# Tuning a minibinder against a TetR family regulator

The target was a putative TetR family transcriptional regulator from Mycobacteriales.

Target sequence: MRSRGKIIDATLGLIATEGFAGASIAAVAASAGVSRQTVYSIFGSREDLVSQALGELAITAMGAIHARLEGITDLTDYLVEFIVAGRSMAAADPALSMLMTSQESHPFFDDGAMSRTREVATQILHPIIVAAPQYAPHVDDIVDMTALLSLSLVVVDDAARTDAELRAFLDRWLRPALEAMPAAAASAPSDE

Starting minibinder: SKDKEESLEKFAELFEEHLEKVKEEIKEAEEKGESEGKKDKILQRNFYTLIVFFFLYFLFYFLS

Predicted complex (target, then binder):
């Protein structure tokens, strides 16, 4: 038996049903069938336990999204599918659903969320912008647009659109804008 | 290419830096006697940052 995995699963299960408040060391230990000392021995603290459980959730969720993006070579199709997959995953996973739709934990209640997105994007993408200039003038806008749409659809989604309807809606709005960008036009397939 | 490898190394550094900052923020909150709810908001904010890291990683590979 491997206790770390059981404890993480128990933590995510409690977050899914009761939010962060339900993920006490005592409740996690009871749910995982281990002692509180075992939880402390592996994780050190409640906060480290929760941090690691959320890390595993992020890896699992983004891995599933990555699988849906495999083989997509068109920028519009890629961004649209990322947004659609994000909404689908957030709705299907109980821990994600709790984290993204809880009024106490609502994504837009964290001041500076978009600022942080821009800071990380600048540090990571700046070197590649120099190496792949076809997207360089517009990368920040693409990141901002995708982040805002992804978050808004998770938070404000009144369930009016199926994935197919959402894909068509996003394509109608995003494709003309992306194809009008000089970098997007320069990235067009060479088989034209 | 070298530029792609250098960018991936920078990504890994920023990711580990972020994880360390989360630990430091929690320690500071504990030293100030902050509520468990305040610490939970720090953890959730940092979950969103992890999602941003993954998105940027996917976009990096698509663009490169």
């Amino acid at each position: 038996m491997r206790s770390r995995g059981k404890i993480i699963d128990a933590t995510l299960g409690l977050i899914a049903t009761e939010g962060f408040a339900g993920a006490s060391i005592a409740a996690v230990a009871a749910s995982a069938g281990v002692s509180r000392q075992t939880v402390y021995s592996i994780f050190g603290s409640r906060e480290d336990l929760v941090s690691q459980a959320l890390g595993e959730l992020a890896i699992t969720a983004m891995g599933a999204i990555h699988a849906r993006l495999e083989g997509i070579t068109d920028l519009t199709d890629y961004l649209v599918e990322f947004i659609v997959a994000g909404r689908s995953m957030a709705a299907a996973d109980p821990a994600l659903s709790m984290l993204m739709t809880s009024q106490e934990s609502h994504p837009f209640f964290d001041d500076g969320a978009m600022s942080r997105t821009r800071e990380v994007a600048t540090q990571i993408l700046h070197p590649i912008i120099v190496a792949a200039p076809q997207y360089a003038p517009h990368v920040d806008d693409i990141v901002d647009m995708t982040a805002l749409l992804s978050l808004s659809l998770v938070v404000v989604d009144d369930a009016a659109r199926t994935d197919a309807e959402l894909r068509a809606f996003l394509d109608r709005w995003l494709r003309p804008a992306l194809e009008a960008m000089p970098a997007a036009a320069a990235s067009a397939p060479s088989d034209e | 290419s070298k530029d792609k490898e250098e960018s991936l190394e920078k990504f890994a550094e920023l990711f580990e830096e972020h994880l360390e900052k989360v630990k430091e923020e929690i320690k500071e909150a504990e030293e100030k006697g902050e509520s468990e709810g305040k610490k939970d908001k720090i953890l959730q904010r940092n979950f969103y940052t992890l999602i941003v890291f993954f998105f940027l990683y996917f976009l990096f590979y698509f663009l490169s």

All structures and outcomes described here were predicted by a model, and none was measured in an experiment.

## The far end of the binder's second helix

The first variant, F55->S with L56->Y, underperformed the starting design in silico. Binder F55 had packed against target F82, V143 and T146, whereas the small serine reached only V143. The tyrosine found a hydrogen bond to target D140, and the binder shifted. Removing one hydrophobic ring while enlarging its neighbor probably spoiled the fit, although the two effects could not be separated.

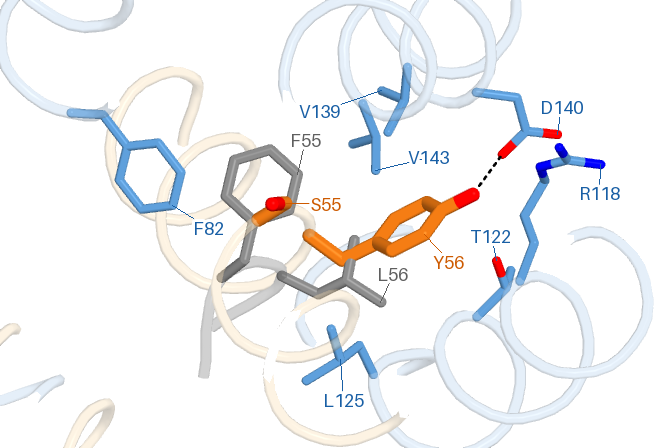
Binder edits F55->S and L56->Y near target F82, D140 and V143, with old side chains gray, new ones orange and target residues blue. The close-ups each come from a single predicted structure, whose polar contacts are dashed; the text goes by what most predictions agree on, which may be fewer bonds.

Pairing V52->M with F62->P gave a predicted loss. The methionine kept target T117 and added F108, but the proline retained only target L75 and Y78, giving up T73 and D74. Proline offers less surface than phenylalanine and lacks the backbone NH that a helix uses, either of which may have mattered.

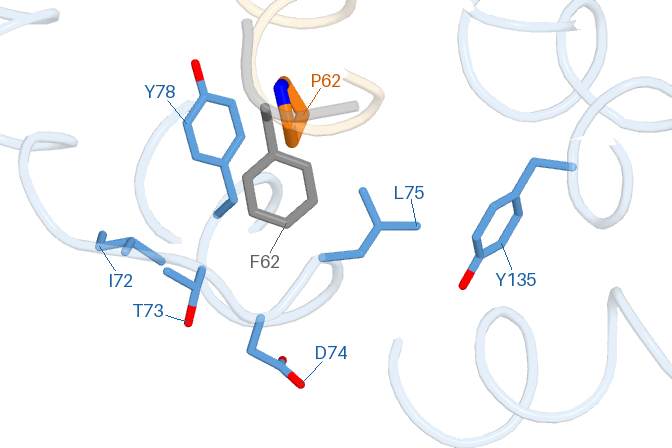
Binder edit F62->P beside target T73, D74, L75 and Y78.

## The target's F20 and R46 patch

The variant combining I26->V, D40->E and F54->L underperformed by a wide margin in silico. Originally, binder I26 touched target E47, binder D40 formed a salt bridge with target R46, and binder F54 covered target A58, I59 and M62. Each edit looked conservative, yet together they left no reliable placement for the binder, so no new contacts could explain the result.

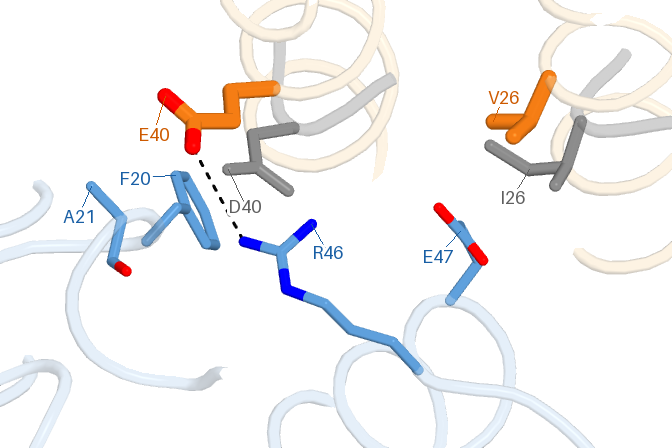
Binder edits D40->E and I26->V with target F20, R46 and E47.

A large predicted loss followed D40->Y, Q44->A and F62->I. Tyrosine could not supply the charge that had paired with target R46, and alanine lacked the amide that had probably made the hydrogen bonds to target L99 and S105. Isoleucine removed the ring beside target Y78. These remained only possible causes, because the modelled complex was again uncertain.

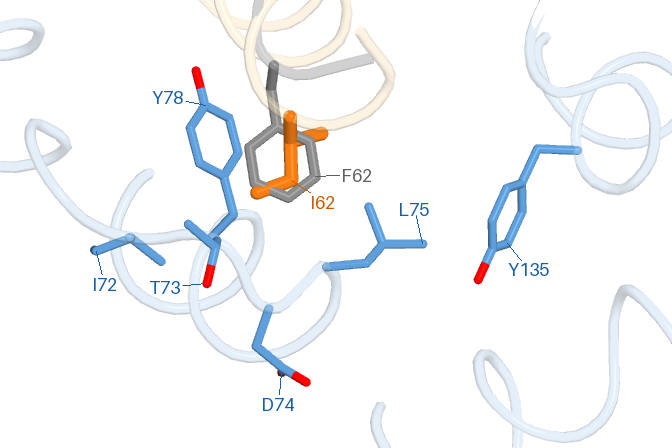
Binder edit F62->I with target T73, L75 and Y78.

## Along the second helix

K23->R with L56->M left the prediction essentially unchanged, so the starting sequence remained the working design. Either basic residue at binder position 23 only grazed target D48. The methionine preserved the leucine's contacts with target A121, I124 and V143 and added L125, suggesting that this hydrophobic site accepted a flexible chain of similar size.

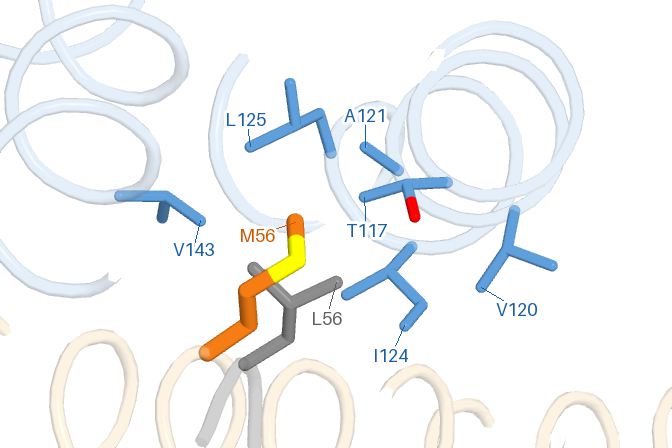
Binder edit L56->M among target A121, I124, L125 and V143.

E36->Q with F58->Y outperformed the working design in silico, and both edits were carried forward. The glutamine still lay against target R46, giving up a salt bridge but also removing a negative charge near target E47. The tyrosine stayed on target M62 and H66, lost F82 and added a hydrogen bond to the M62 backbone. Reduced repulsion, the new hydrogen bond or both could have produced the gain.

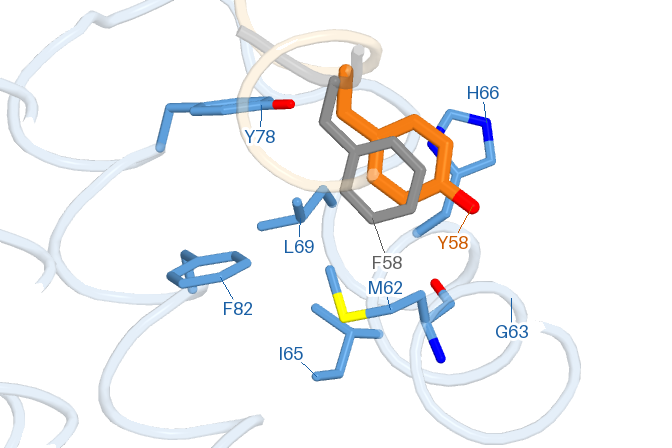
Binder edit F58->Y near target M62, H66, Y78 and F82.

Next came Q36->W with L43->V, a large predicted loss. The tryptophan touched target R46, as the glutamine had, while the valine kept target V50 and S51 and exchanged E47 for L54. Such modest changes did not explain the size of the loss, though valine's lower helix propensity may have contributed.

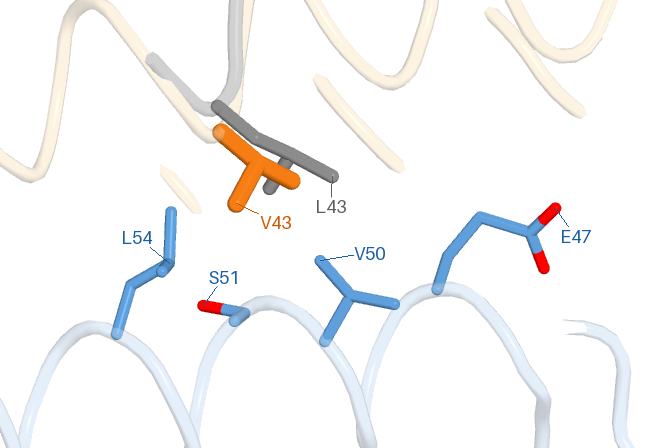
Binder edit L43->V facing target E47, V50, S51 and L54.

With Y58->W and L59->M, the design underperformed in silico. The methionine made closer contact with target Y78 than the leucine had. The tryptophan remained against target H66 but lost both the packing and the hydrogen bond at M62, suggesting that tyrosine's shape and hydroxyl suited this site better than a larger ring.

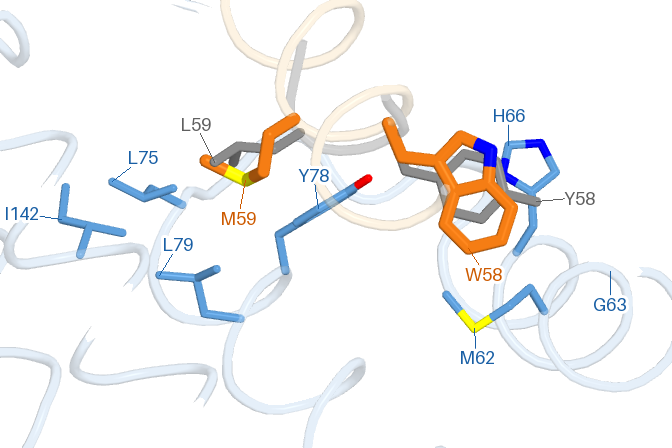
Binder edits Y58->W and L59->M near target M62, H66 and Y78.

## The target's acidic patch and nearby hydrophobic surfaces

V22->F, E30->K and Q44->F together produced a predicted gain and became part of the working design. Binder F22 reached target S51, where the valine had made no lasting contact. Binder E30 had placed a negative charge near target E47, whereas the lysine formed a salt bridge with target D48 and a hydrogen bond with target S45.

Binder F44 traded a hydrogen bond to the target backbone for broader packing across target F20, L99, M100, S105 and P107. Nearby, binder Y48 moved toward target R116 and T117, and binder K41 paired with target D110. Both charge matching and hydrophobic coverage plausibly helped, but no edit was tested alone.

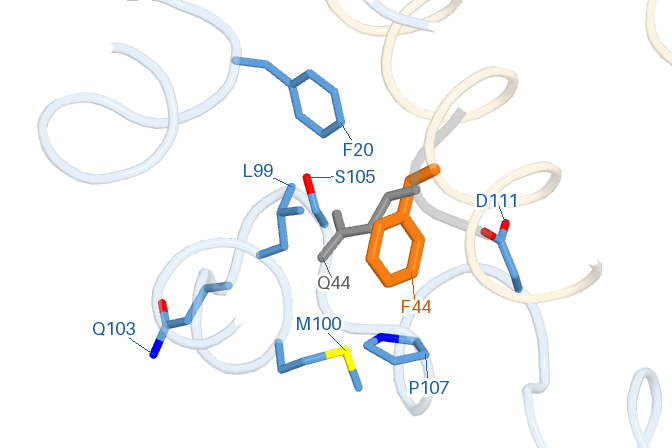
Binder edit Q44->F among target F20, L99, M100, S105 and P107.

The variant with I51->L and F54->Y performed about level with the working design in silico and was not kept. The leucine still met target A58 and M62, and the tyrosine still covered target A58, I59 and M62. This surface seemed to tolerate similar shapes, and the added hydroxyl showed no bonding partner.

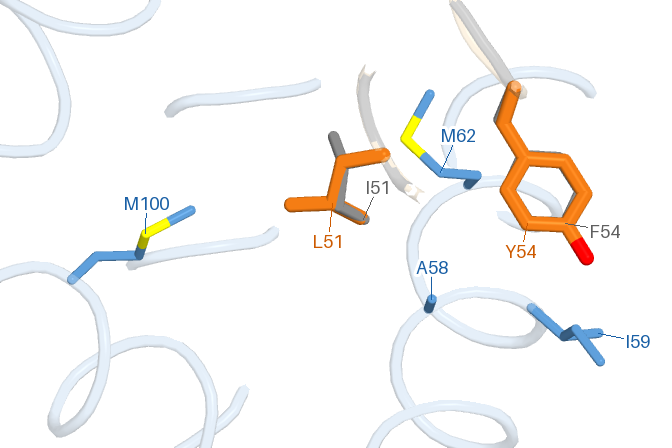
Binder edits I51->L and F54->Y against target A58, I59 and M62.

Combining D40->K, T49->Q and L56->Y caused a large predicted loss. The lysine reversed the charge facing target R46, the glutamine replaced a hydrogen bond partner of target R116, and the tyrosine added bulk beside target A121 and V143. No dependable complex emerged to distinguish these explanations, though they agreed with earlier losses involving binder positions 40 and 56.

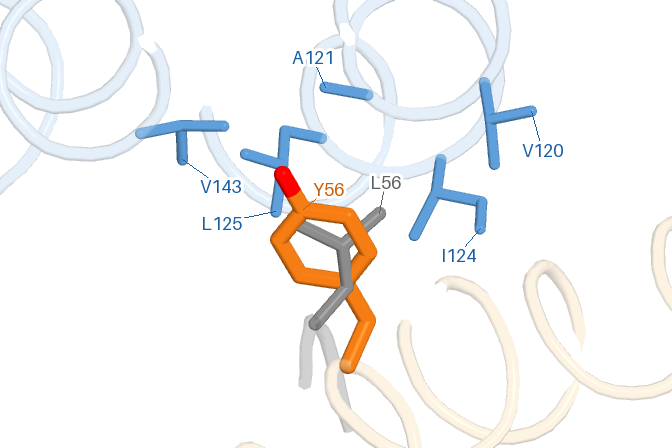
Binder edit L56->Y, overlaid on the working design's pose, near target A121, I124 and V143.

D3->Q, F22->V and F44->Y underperformed in silico. Binder position 3 stayed at the fringe of the interface, while restoring the valine removed the contact with target S51. The tyrosine kept target F20 and L99 and gained H106, but left M100, S105 and P107. Reduced packing at either former phenylalanine could have accounted for the loss.

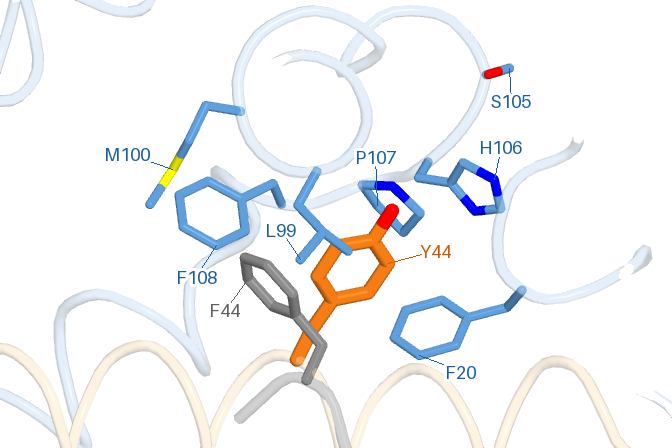
Binder edit F44->Y near target F20, L99, H106 and P107.

## Around target I124 and Y135

F53->A with L63->M underperformed heavily in silico. Binder F53 had covered target V120 and I124, whereas the alanine touched A121 and I124. The methionine left target Y135 for T73, D74 and L75. The whole binder shifted, altering contacts along its first helix, which suggested that the large ring, the Y135 contact or both had helped to position it.

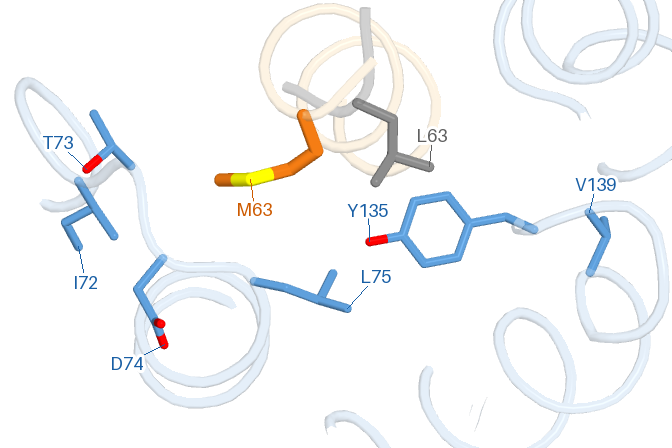
Binder edit L63->M with target T73, D74, L75 and Y135.

Little changed in the prediction with L50->I and L63->I, and the working design stood. Binder I50 only brushed target A58, where the leucine had packed. Binder I63 stayed against target Y135 without the earlier backbone hydrogen bond, so that bond appeared dispensable.

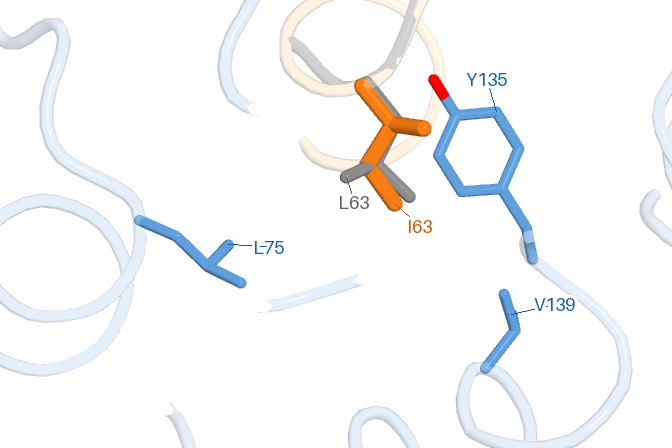
Binder edit L63->I beside target L75, Y135 and V139.

## The first helix and the edges of the interface

L14->N, H18->W and I26->Y brought a large predicted loss. The asparagine stayed on target I124 and bonded to the Q123 backbone, while the tryptophan exchanged a hydrogen bond to target R116 for packing on E119, V120 and Q123. The tyrosine still touched target E47. However, binder F22 lost target S51 and binder K30 lost target S45, so the larger rings may have disturbed how the first helix sat.

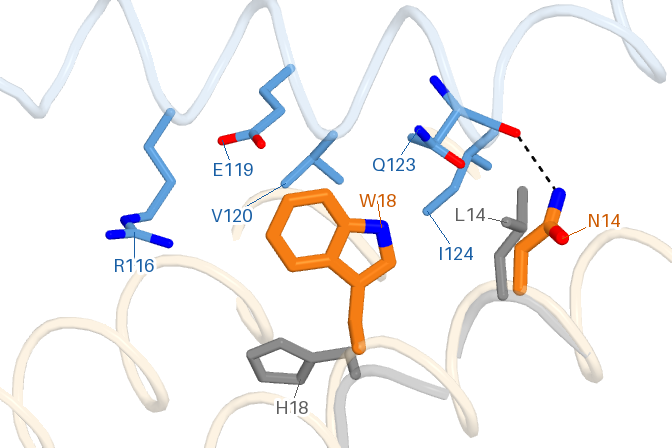
Binder edits L14->N and H18->W near target R116, V120, Q123 and I124.

The variant carrying K39->Q and R45->K underperformed in silico. Binder K45 reached target R116, where the arginine had held no stable contact, but this brought positive charges together. The neutral glutamine lost the salt bridge to target E47, and binder K30 switched to that residue from target S45 and D48. A weakened charge network was a plausible cause.

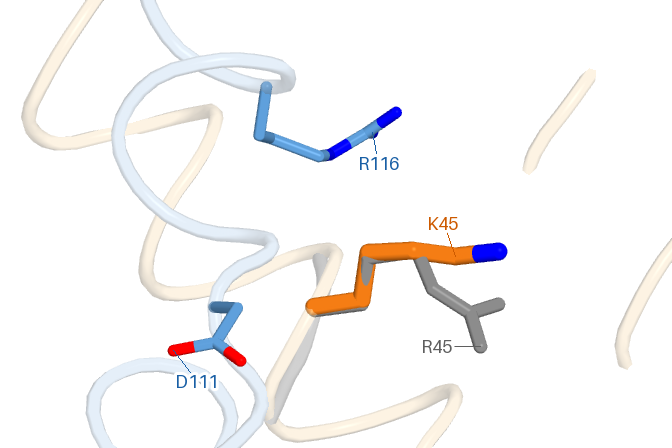
Binder edit R45->K near target D111 and R116.

For L14->W with L63->Y, the result was a large predicted loss. The tryptophan rested on target V120 instead of I124, and the tyrosine kept target Y135 while adding A132. Elsewhere, binder F47, T49 and L56 lost their contacts with target L99, R116 and I124, respectively. Extra bulk at the edges may have loosened the central packing.

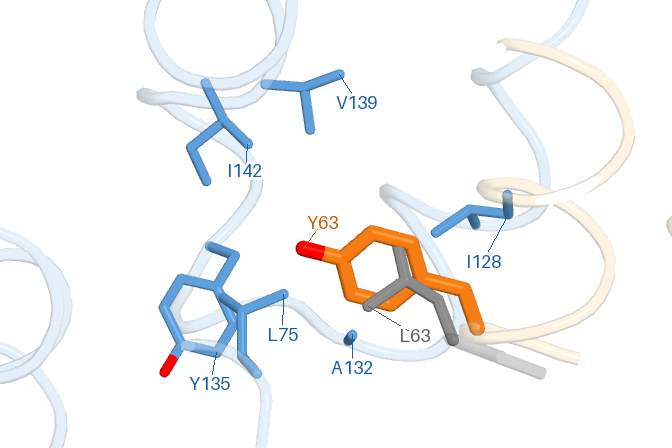
Binder edit L63->Y beside target A132, Y135 and V139.

## The interface as a whole

The best design carried V22->F, E30->K, E36->Q, Q44->F and F58->Y. It far outperformed the starting design in silico, and its interface was predicted with confidence.

Final sequence: SKDKEESLEKFAELFEEHLEKFKEEIKEAKEKGESQGKKDKILFRNFYTLIVFFFLYYLFYFLS

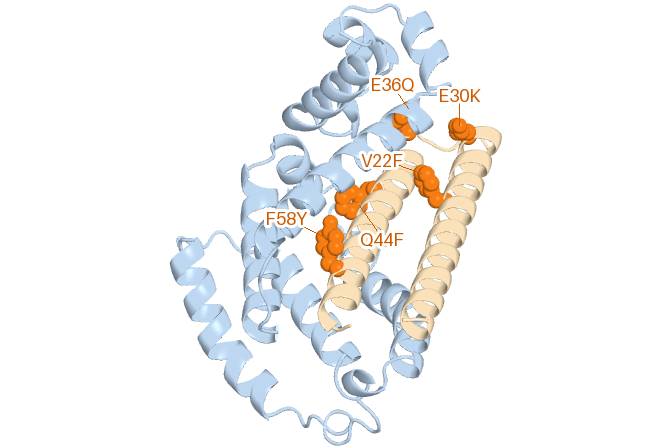
The final complex, with the target pale blue, the binder pale orange and side chains that differ from the start as orange spheres.

The predictions favored a long hydrophobic face on the binder's second helix, including F47, F53, F55, L56 and F62. They preferred designs with phenylalanine at binder position 44, over target F20 and L99, and tyrosine at binder position 58, within reach of the target M62 backbone. Similar shapes were tolerated at binder positions 50, 51, 54, 56 and 63.

Around target R46, E47 and D48, the favored binder had complementary charges: aspartate at 40, lysines at 30 and 39, and a neutral glutamine at 36.

The predictions disfavored variants that replaced binder D40 or K39, shortened L43, removed the rings at 53, 55 or 62, or put bulky aromatics at 14, 18, 56 or 63. Because every variant combined edits, these preferences for individual positions remained inferences.